Q: How can a nanobody grip a largely helical surface where greasy side chains lie among charged ones? The target is a WYL domain-containing protein from a Candidatus Woesearchaeota archaeon.

Target: MIEDFIVQPQKMVLYCFSTEHLQKKDKVRFYYALKGRDGKTGIVKLAKIQHIGKGVLLVPYMYDEDVTQFFRVWNLNYKRQKVIVDEETDMVRKP

Starting nanobody, numbered sequentially: QVQLQESGGGLVQPGGSLTLSCAASGYDFEDYAMGWFRQAPGKENEGVAAIANINGLTTYADSVKGRFTISRDNAKDTVYLRMNSLKPEDTAIYYCASSLLFTRRRELYLYWGQGTQVTVSS

Co-folded model of the target and the binder:
């Protein structure tokens, strides 16, 4: 059975950030917080964030404030912009 | 193995005070925000307070602002909840939890303690 992936415009927040000002040890700790040491326990997984490139996150709108506070806690330089994401027309098959 | 253990719960009269403690082990405590949550019978789990891992930022539910204070001691891997001016509606099982995000949203918390009962009654 082919299941169509229902494509609806979604409100997201695009974050662009830099860790250039951080000491090397803090960069390592930050990326462990972002992705987890095991890839399962970081905020990317927990908040269903799409890590779409180096220094670029696509964040569900409902978690925008939480991610903003995360960046503020880590004293990161960042820019954010609310966006509407129109998912691609590609179909995703479920097993 | 990550463990969070709450203590300090008990029976207290209205208007009284109580301090909860939560000892953490098995992970790098200083990298996590910590939160306190409470569950009363028949009610949804409520994020009562949270404290950031860096800079000491805190947030509170409106129902406890001015009465409750969250704090942490990274040298002891411990988070505290000082509860003053307690009311019967504060009666609940209180849980500590760890998150990589500074938040009161329950679904963003990864590690959870087993809870300690607080009962406020005459």
């Amino acid at each position: 059975m082919i299941e169509d992936f229902i494509v609806q415009p979604q409100k997201m927040v695009l974050y662009c950030f830099s860790t250039e000002h951080l000491q090397k040890k803090d960069k390592v700790r930050f990326y462990y917080a972002l992705k987890g040491r095991d890839g399962k326990t970081g905020i990317v997984k927990l908040a269903k964030i799409q890590h779409i490139g180096k220094g670029v996150l696509l964040v569900p709108y409902m978690y925008d404030e939480d991610v903003t506070q995360f960046f503020r806690v880590w004293n990161l330089n960042y820019k954010r912009q609310k966006v509407i994401v129109d998912e691609e027309t590609d179909m995703v098959r479920k097993p | 193995q990550v463990q969070l253990q709450e203590s300090g719960g008990g029976l207290v009269q209205p208007g009284g005070s109580l301090t909860l403690s939560c000892a953490a082990s098995g992970y790098d405590f200083e990298d996590y925000a910590m939160g306190w949550f409470r569950q009363a019978p028949g009610k949804e789990n409520e994020g009562v307070a949270a404290i950031a891992n860096i800079n000491g930022l805190t947030t509170y539910a409106d129902s406890v602002k001015g009465r409750f204070t969250i704090s942490r001691d990274n040298a002891k891997d411990t988070v505290y909840l000082r509860m003053n001016s307690l009311k019967p509606e504060d009666t609940a099982i209180y849980y500590c939890a760890s998150s990589l995000l500074f938040t009161r949203r329950r679904e963003l918390y990864l590690y959870w303690g087993q809870g300690t009962q607080v009962t406020v009654s005459s």

A: It has to cover the nonpolar patches while giving nearby charges suitable partners. All structures and binding changes here are computed, and none is confirmed by measurement.

Q: In the first trial, what affinity change is expected from p.Ile54Val in CDR2?

A: None to speak of. Isoleucine rests on target Val73 and Trp74, while the shorter valine reaches only Val73, apparently at little cost. The starting design remains the current lead.

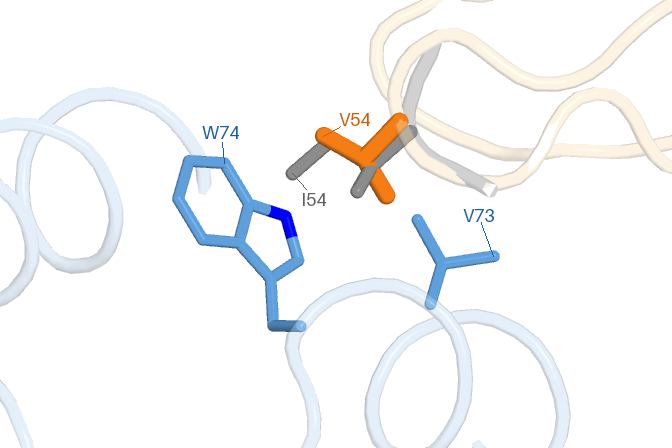
Replacement p.Ile54Val beside target Val73 and Trp74, with the old side chain gray, the new one orange and target residues blue. Here and below, any dashes link polar atoms that lie close in one sampled model; the description keeps to bonds found in a majority of the models.

Q: Should we expect p.Asp31Ser, in CDR1, to improve binding?

A: No, expect no meaningful change. The salt bridge to target Arg29 becomes a hydrogen bond. Binder Glu30 adds a backbone hydrogen bond to that arginine, perhaps compensating, while binder Asp28 loses its bridge to target Arg37. Asp31 stays.

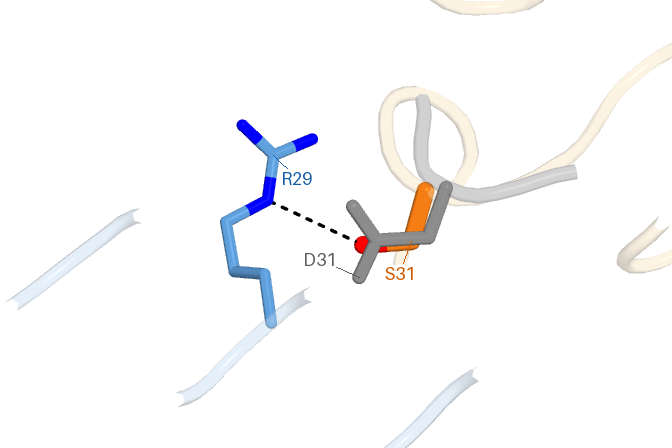
Replacement p.Asp31Ser beside target Arg29.

Q: Is p.Leu100Tyr/p.Thr103Lys, in CDR3, likely to be harmful?

A: Yes, likely very harmful. Leu100 lay against target Ala33 and Gly42, and Thr103 hydrogen-bonded to target Asp66. The variant cannot be placed reliably, so contacts cannot assign blame. The pair is dropped.

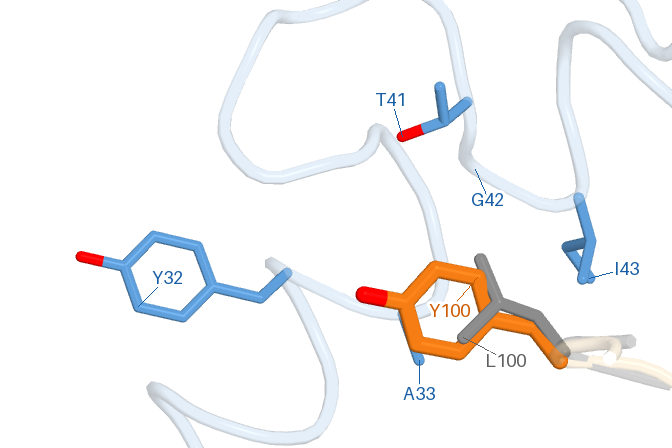
Replacement p.Leu100Tyr near target Tyr32, Ala33 and Gly42.

Q: Does p.Leu101Pro reduce affinity?

A: No, predicted affinity holds steady. Proline's compact nonpolar ring keeps leucine's contacts with target Ile43 and Phe70, and binder Asp31 gains a salt bridge to target Arg37. The current lead keeps leucine.

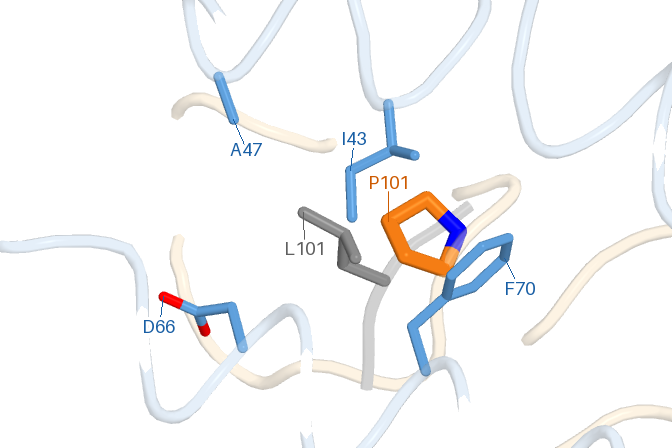
Replacement p.Leu101Pro beside target Ile43 and Phe70.

Q: Explain how p.Leu100Tyr alone changes binding.

A: It greatly boosts predicted binding and becomes the current lead. Tyrosine retains target Ala33 and Gly42 and adds Tyr32, probably because its broad ring covers more surface. The earlier loss therefore points to Lys103, at least alongside Tyr100, even though lysine's charge might seem to suit target Asp66.

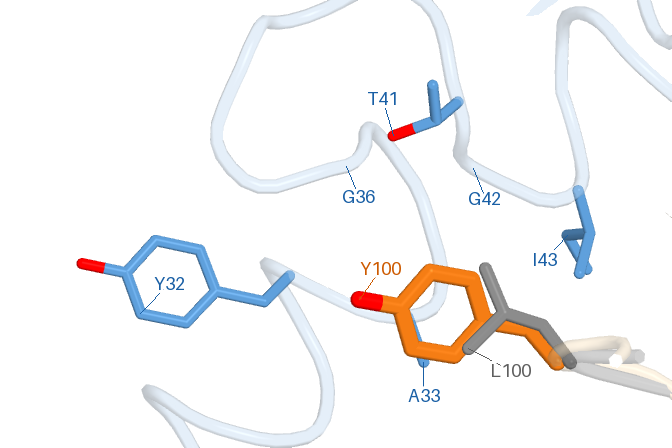
Replacement p.Leu100Tyr with target Tyr32, Ala33 and Gly42.

Q: Tell me if p.Leu101Tyr/p.Phe102Leu compromises binding.

A: Yes, modelled binding declines, and neither is kept. Tyr101 retains target Ile43 and Phe70, adds Ala47, Asp66 and Val67, and hydrogen-bonds to the Ile43 backbone. Leu102 touches target Val73, as phenylalanine did. These richer contacts do not explain the decline.

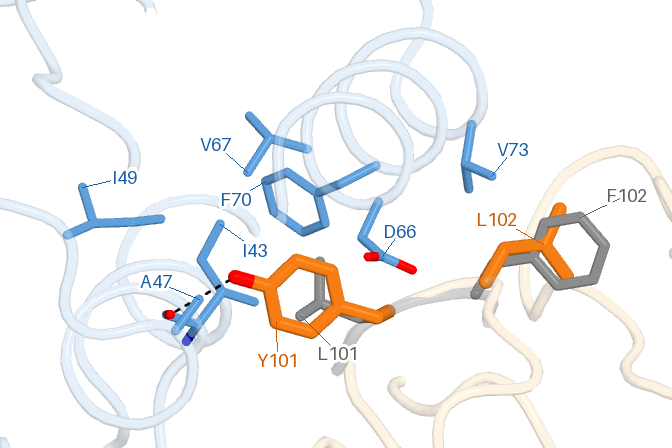
Replacement pair p.Leu101Tyr/p.Phe102Leu near target Ile43, Phe70 and Val73.

Q: What is the expected affinity change for p.Asp31Glu/p.Leu108Asp?

A: A large decrease, so both are discarded. Asp31 paired with target Arg29, and CDR3's Leu108 nestled against target Leu46, Ala47, Tyr63 and Asp66. No dependable binding geometry emerges. A carboxylate among nonpolar groups and beside another acid is the likelier problem, though this trial cannot isolate it.

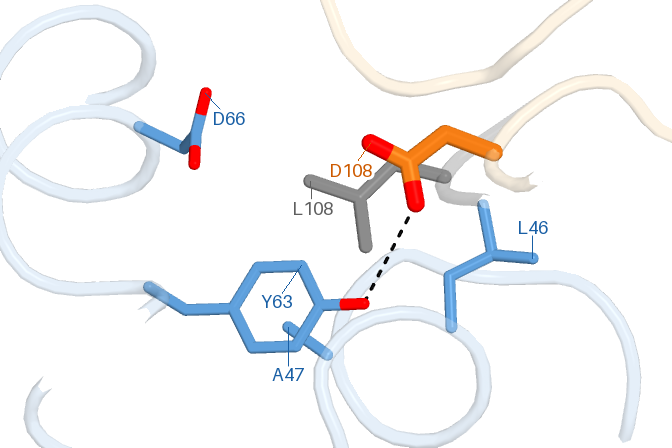
Replacement p.Leu108Asp near target Leu46, Ala47, Tyr63 and Asp66.

Q: If we introduced p.Tyr100Ile, should the binder improve?

A: No, expect a steep decline. Isoleucine keeps target Ala33 and picks up Ile43, but gives up Tyr32 and Gly42. With leucine also inferior, the ring's shape and reach seem to matter more than greasiness alone. Tyr100 stays.

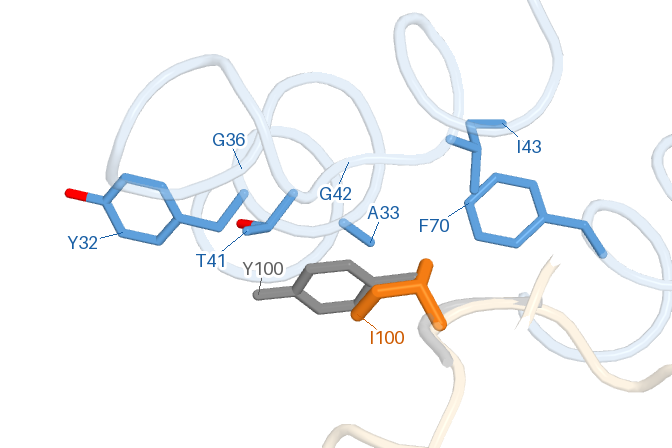
Replacement p.Tyr100Ile near target Tyr32, Ala33, Gly42 and Ile43.

Q: Is p.Glu30Asp/p.Leu108Ile likely to hurt binding?

A: Yes, likely severely, and the pair is set aside. Glu30 formed a salt bridge with target Arg29, which the shorter aspartate only grazes. Ile108 holds target Leu46, Ala47 and Tyr63 but loses Asp66, and binder Tyr100 slips off target Gly42. Either conservative replacement could be responsible.

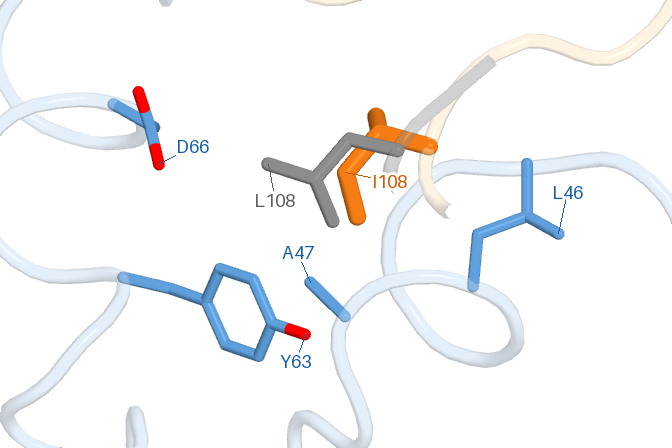
Replacement p.Leu108Ile near target Leu46, Ala47, Tyr63 and Asp66.

Q: Does p.Ile54Arg/p.Phe102Thr reduce affinity?

A: No, predicted affinity rises, making this the current lead. Arg54 still lies along target Val73 and Trp74, and its charged tip reaches Asp26. Thr102 largely gives up phenylalanine's contact with target Val73, which binder Asn55 now touches. Binder Asp31 also bridges to target Arg37. Arginine's combination of packing and charge plausibly helps, but the credit belongs to the pair.

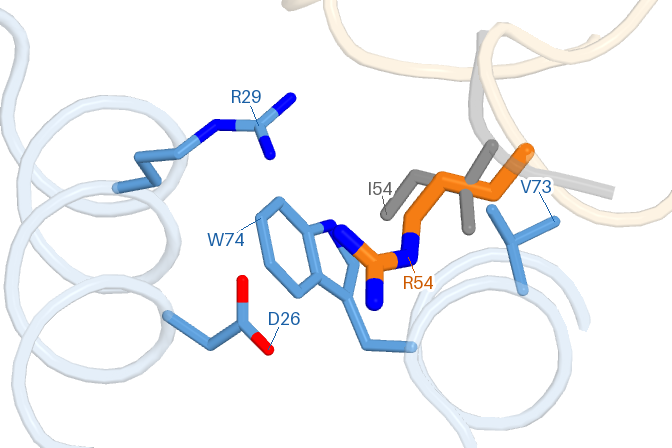
Replacement p.Ile54Arg near target Asp26, Val73 and Trp74.

Q: Briefly, how does p.Leu101Tyr/p.Leu110Arg change binding?

A: It badly erodes predicted binding and is not adopted. Tyr101 again gains target Ala47, Val67 and the Ile43 backbone hydrogen bond, but now loses Phe70. At CDR3 position 110, leucine covered target Thr41 and Leu46, while arginine keeps only Thr41. Lost nonpolar packing at either site could be the cause.

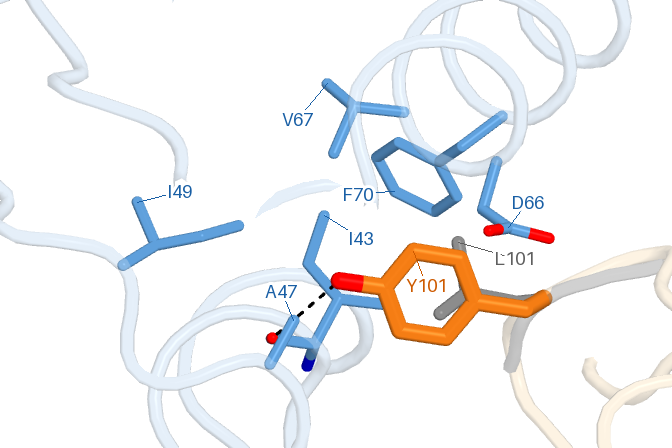
Replacement p.Leu101Tyr near target Ile43, Ala47, Val67 and Phe70.

Q: Tell me whether p.Asp31Val compromises binding.

A: Yes, computed binding weakens. Aspartate bridged target Arg29 and Arg37, whereas valine merely leans on Arg29, and a new bridge from binder Asp28 to that arginine does not make up the difference. Since serine was tolerated earlier, this position seems to need a polar group more than a charge. Asp31 is retained.

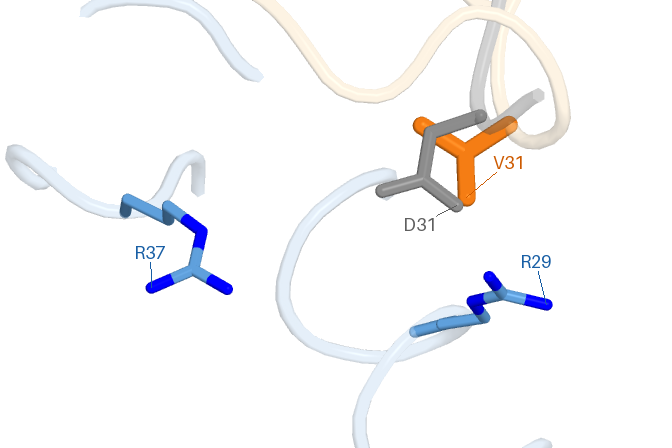
Replacement p.Asp31Val beside target Arg29 and Arg37.

Q: What affinity change is expected for p.Arg54Lys/p.Leu57His, both in CDR2?

A: Essentially none, so the current lead stands. Lysine keeps target Val73 but loses Trp74 and the Asp26 salt bridge. His57 settles against target Gln69, which leucine hardly reached. Binder Asp31 also loses target Arg37, and binder Tyr100 loses target Thr41 and Gly42. Histidine may offset these losses, or those contacts may be dispensable.

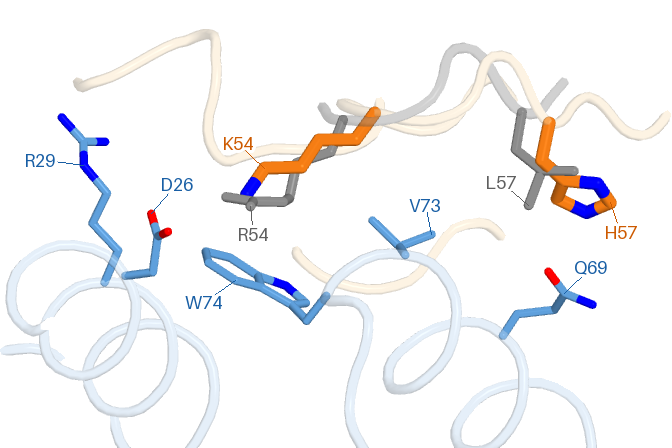
Replacement pair p.Arg54Lys/p.Leu57His near target Asp26, Gln69, Val73 and Trp74.

Q: Should we expect an improvement from p.Leu110Tyr?

A: No, expect much the same binding. Tyrosine covers target Thr41 and Leu46 just as leucine does, suggesting that either bulky, largely nonpolar side chain serves. Leu110 stays.

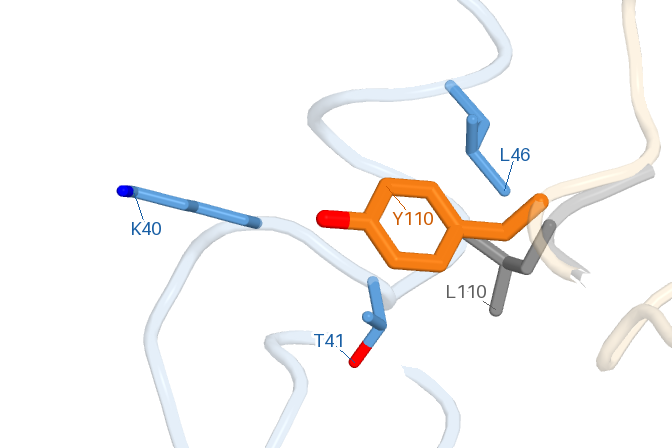
Replacement p.Leu110Tyr beside target Thr41 and Leu46.

Q: Is p.Asn53Pro, in CDR2, likely to be harmful?

A: No, it is likely beneficial, and becomes the current lead. Asparagine only brushed target Val73 and Trp74, while proline sits against Val73. Binder Arg54 gains a hydrogen bond to the Val73 backbone, and binder Tyr100 regains target Tyr32. Binder Ala52, Asp31 and Tyr100 lose target Val73, Arg37 and Thr41, respectively. Proline may stiffen the loop in a favorable shape.

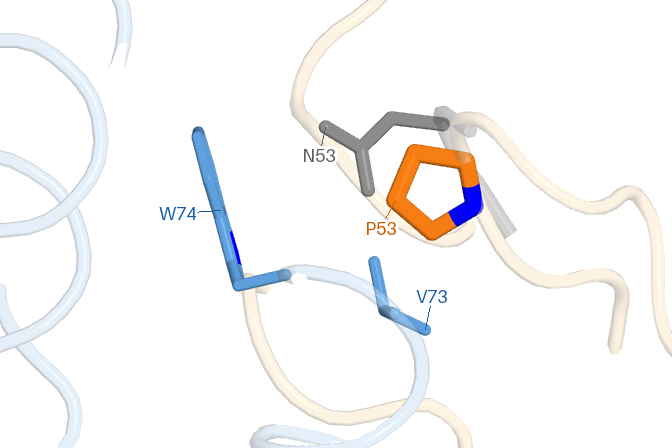
Replacement p.Asn53Pro beside target Val73 and Trp74.

Q: Does p.Leu101Ile reduce affinity?

A: Yes, predicted affinity falls sharply, so leucine stays. Both isomers touch target Ile43, Asp66 and Phe70, so the local contacts do not explain it. Binder Glu30 loses its salt bridge to target Arg29, hinting that branching next to the backbone shifts the binder.

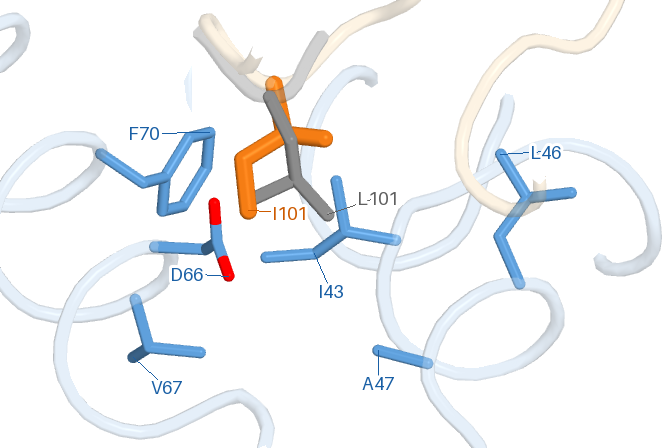
Replacement p.Leu101Ile near target Ile43, Asp66 and Phe70.

Q: Which design is best overall?

A: The one carrying p.Asn53Pro/p.Ile54Arg/p.Leu100Tyr/p.Phe102Thr. It is predicted to bind far better than the starting design, with a confidently modelled interface.

Its sequence: QVQLQESGGGLVQPGGSLTLSCAASGYDFEDYAMGWFRQAPGKENEGVAAIAPRNGLTTYADSVKGRFTISRDNAKDTVYLRMNSLKPEDTAIYYCASSYLTTRRRELYLYWGQGTQVTVSS

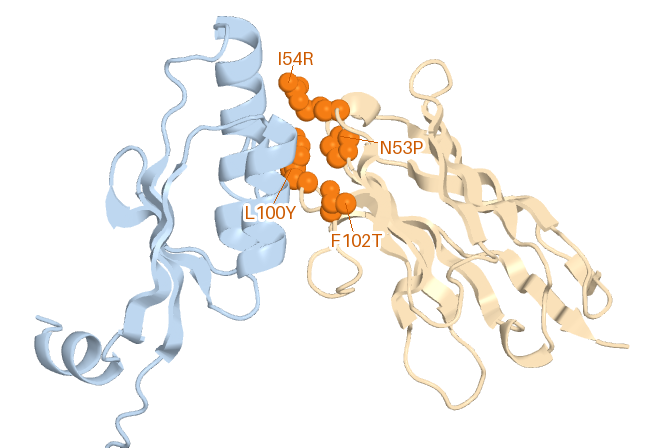
The final complex, with the target pale blue, the binder pale orange and side chains that differ from the start as orange spheres.

Q: What does this target want from a binder?

A: In CDR3, the predictions favor tyrosine at 100 over target Tyr32 and Ala33, leucine at 101 against target Ile43 and Phe70 (proline was tolerated early on), leucine at 108 by target Leu46 and Tyr63, and leucine or tyrosine at 110. Binder Thr103, Arg105 and Glu107 supply polar contacts around target Tyr63 and Asp66, though the latter two binder positions were never varied.

In CDR2, they favor Pro53 on target Val73 and a long, positive side chain at 54, where arginine arrived together with CDR3's Thr102. In CDR1, they favor acids facing target Arg29 and Arg37, with position 31 at least polar.

They disfavor isoleucine at binder positions 100 and 101, and valine at 31. Lys103, Tyr101, Asp30, Asp108, Ile108 and Arg110 also warrant caution in the binder, although each appeared only in paired replacements. Neither extra contacts nor a conservative replacement guarantees that predicted binding will hold.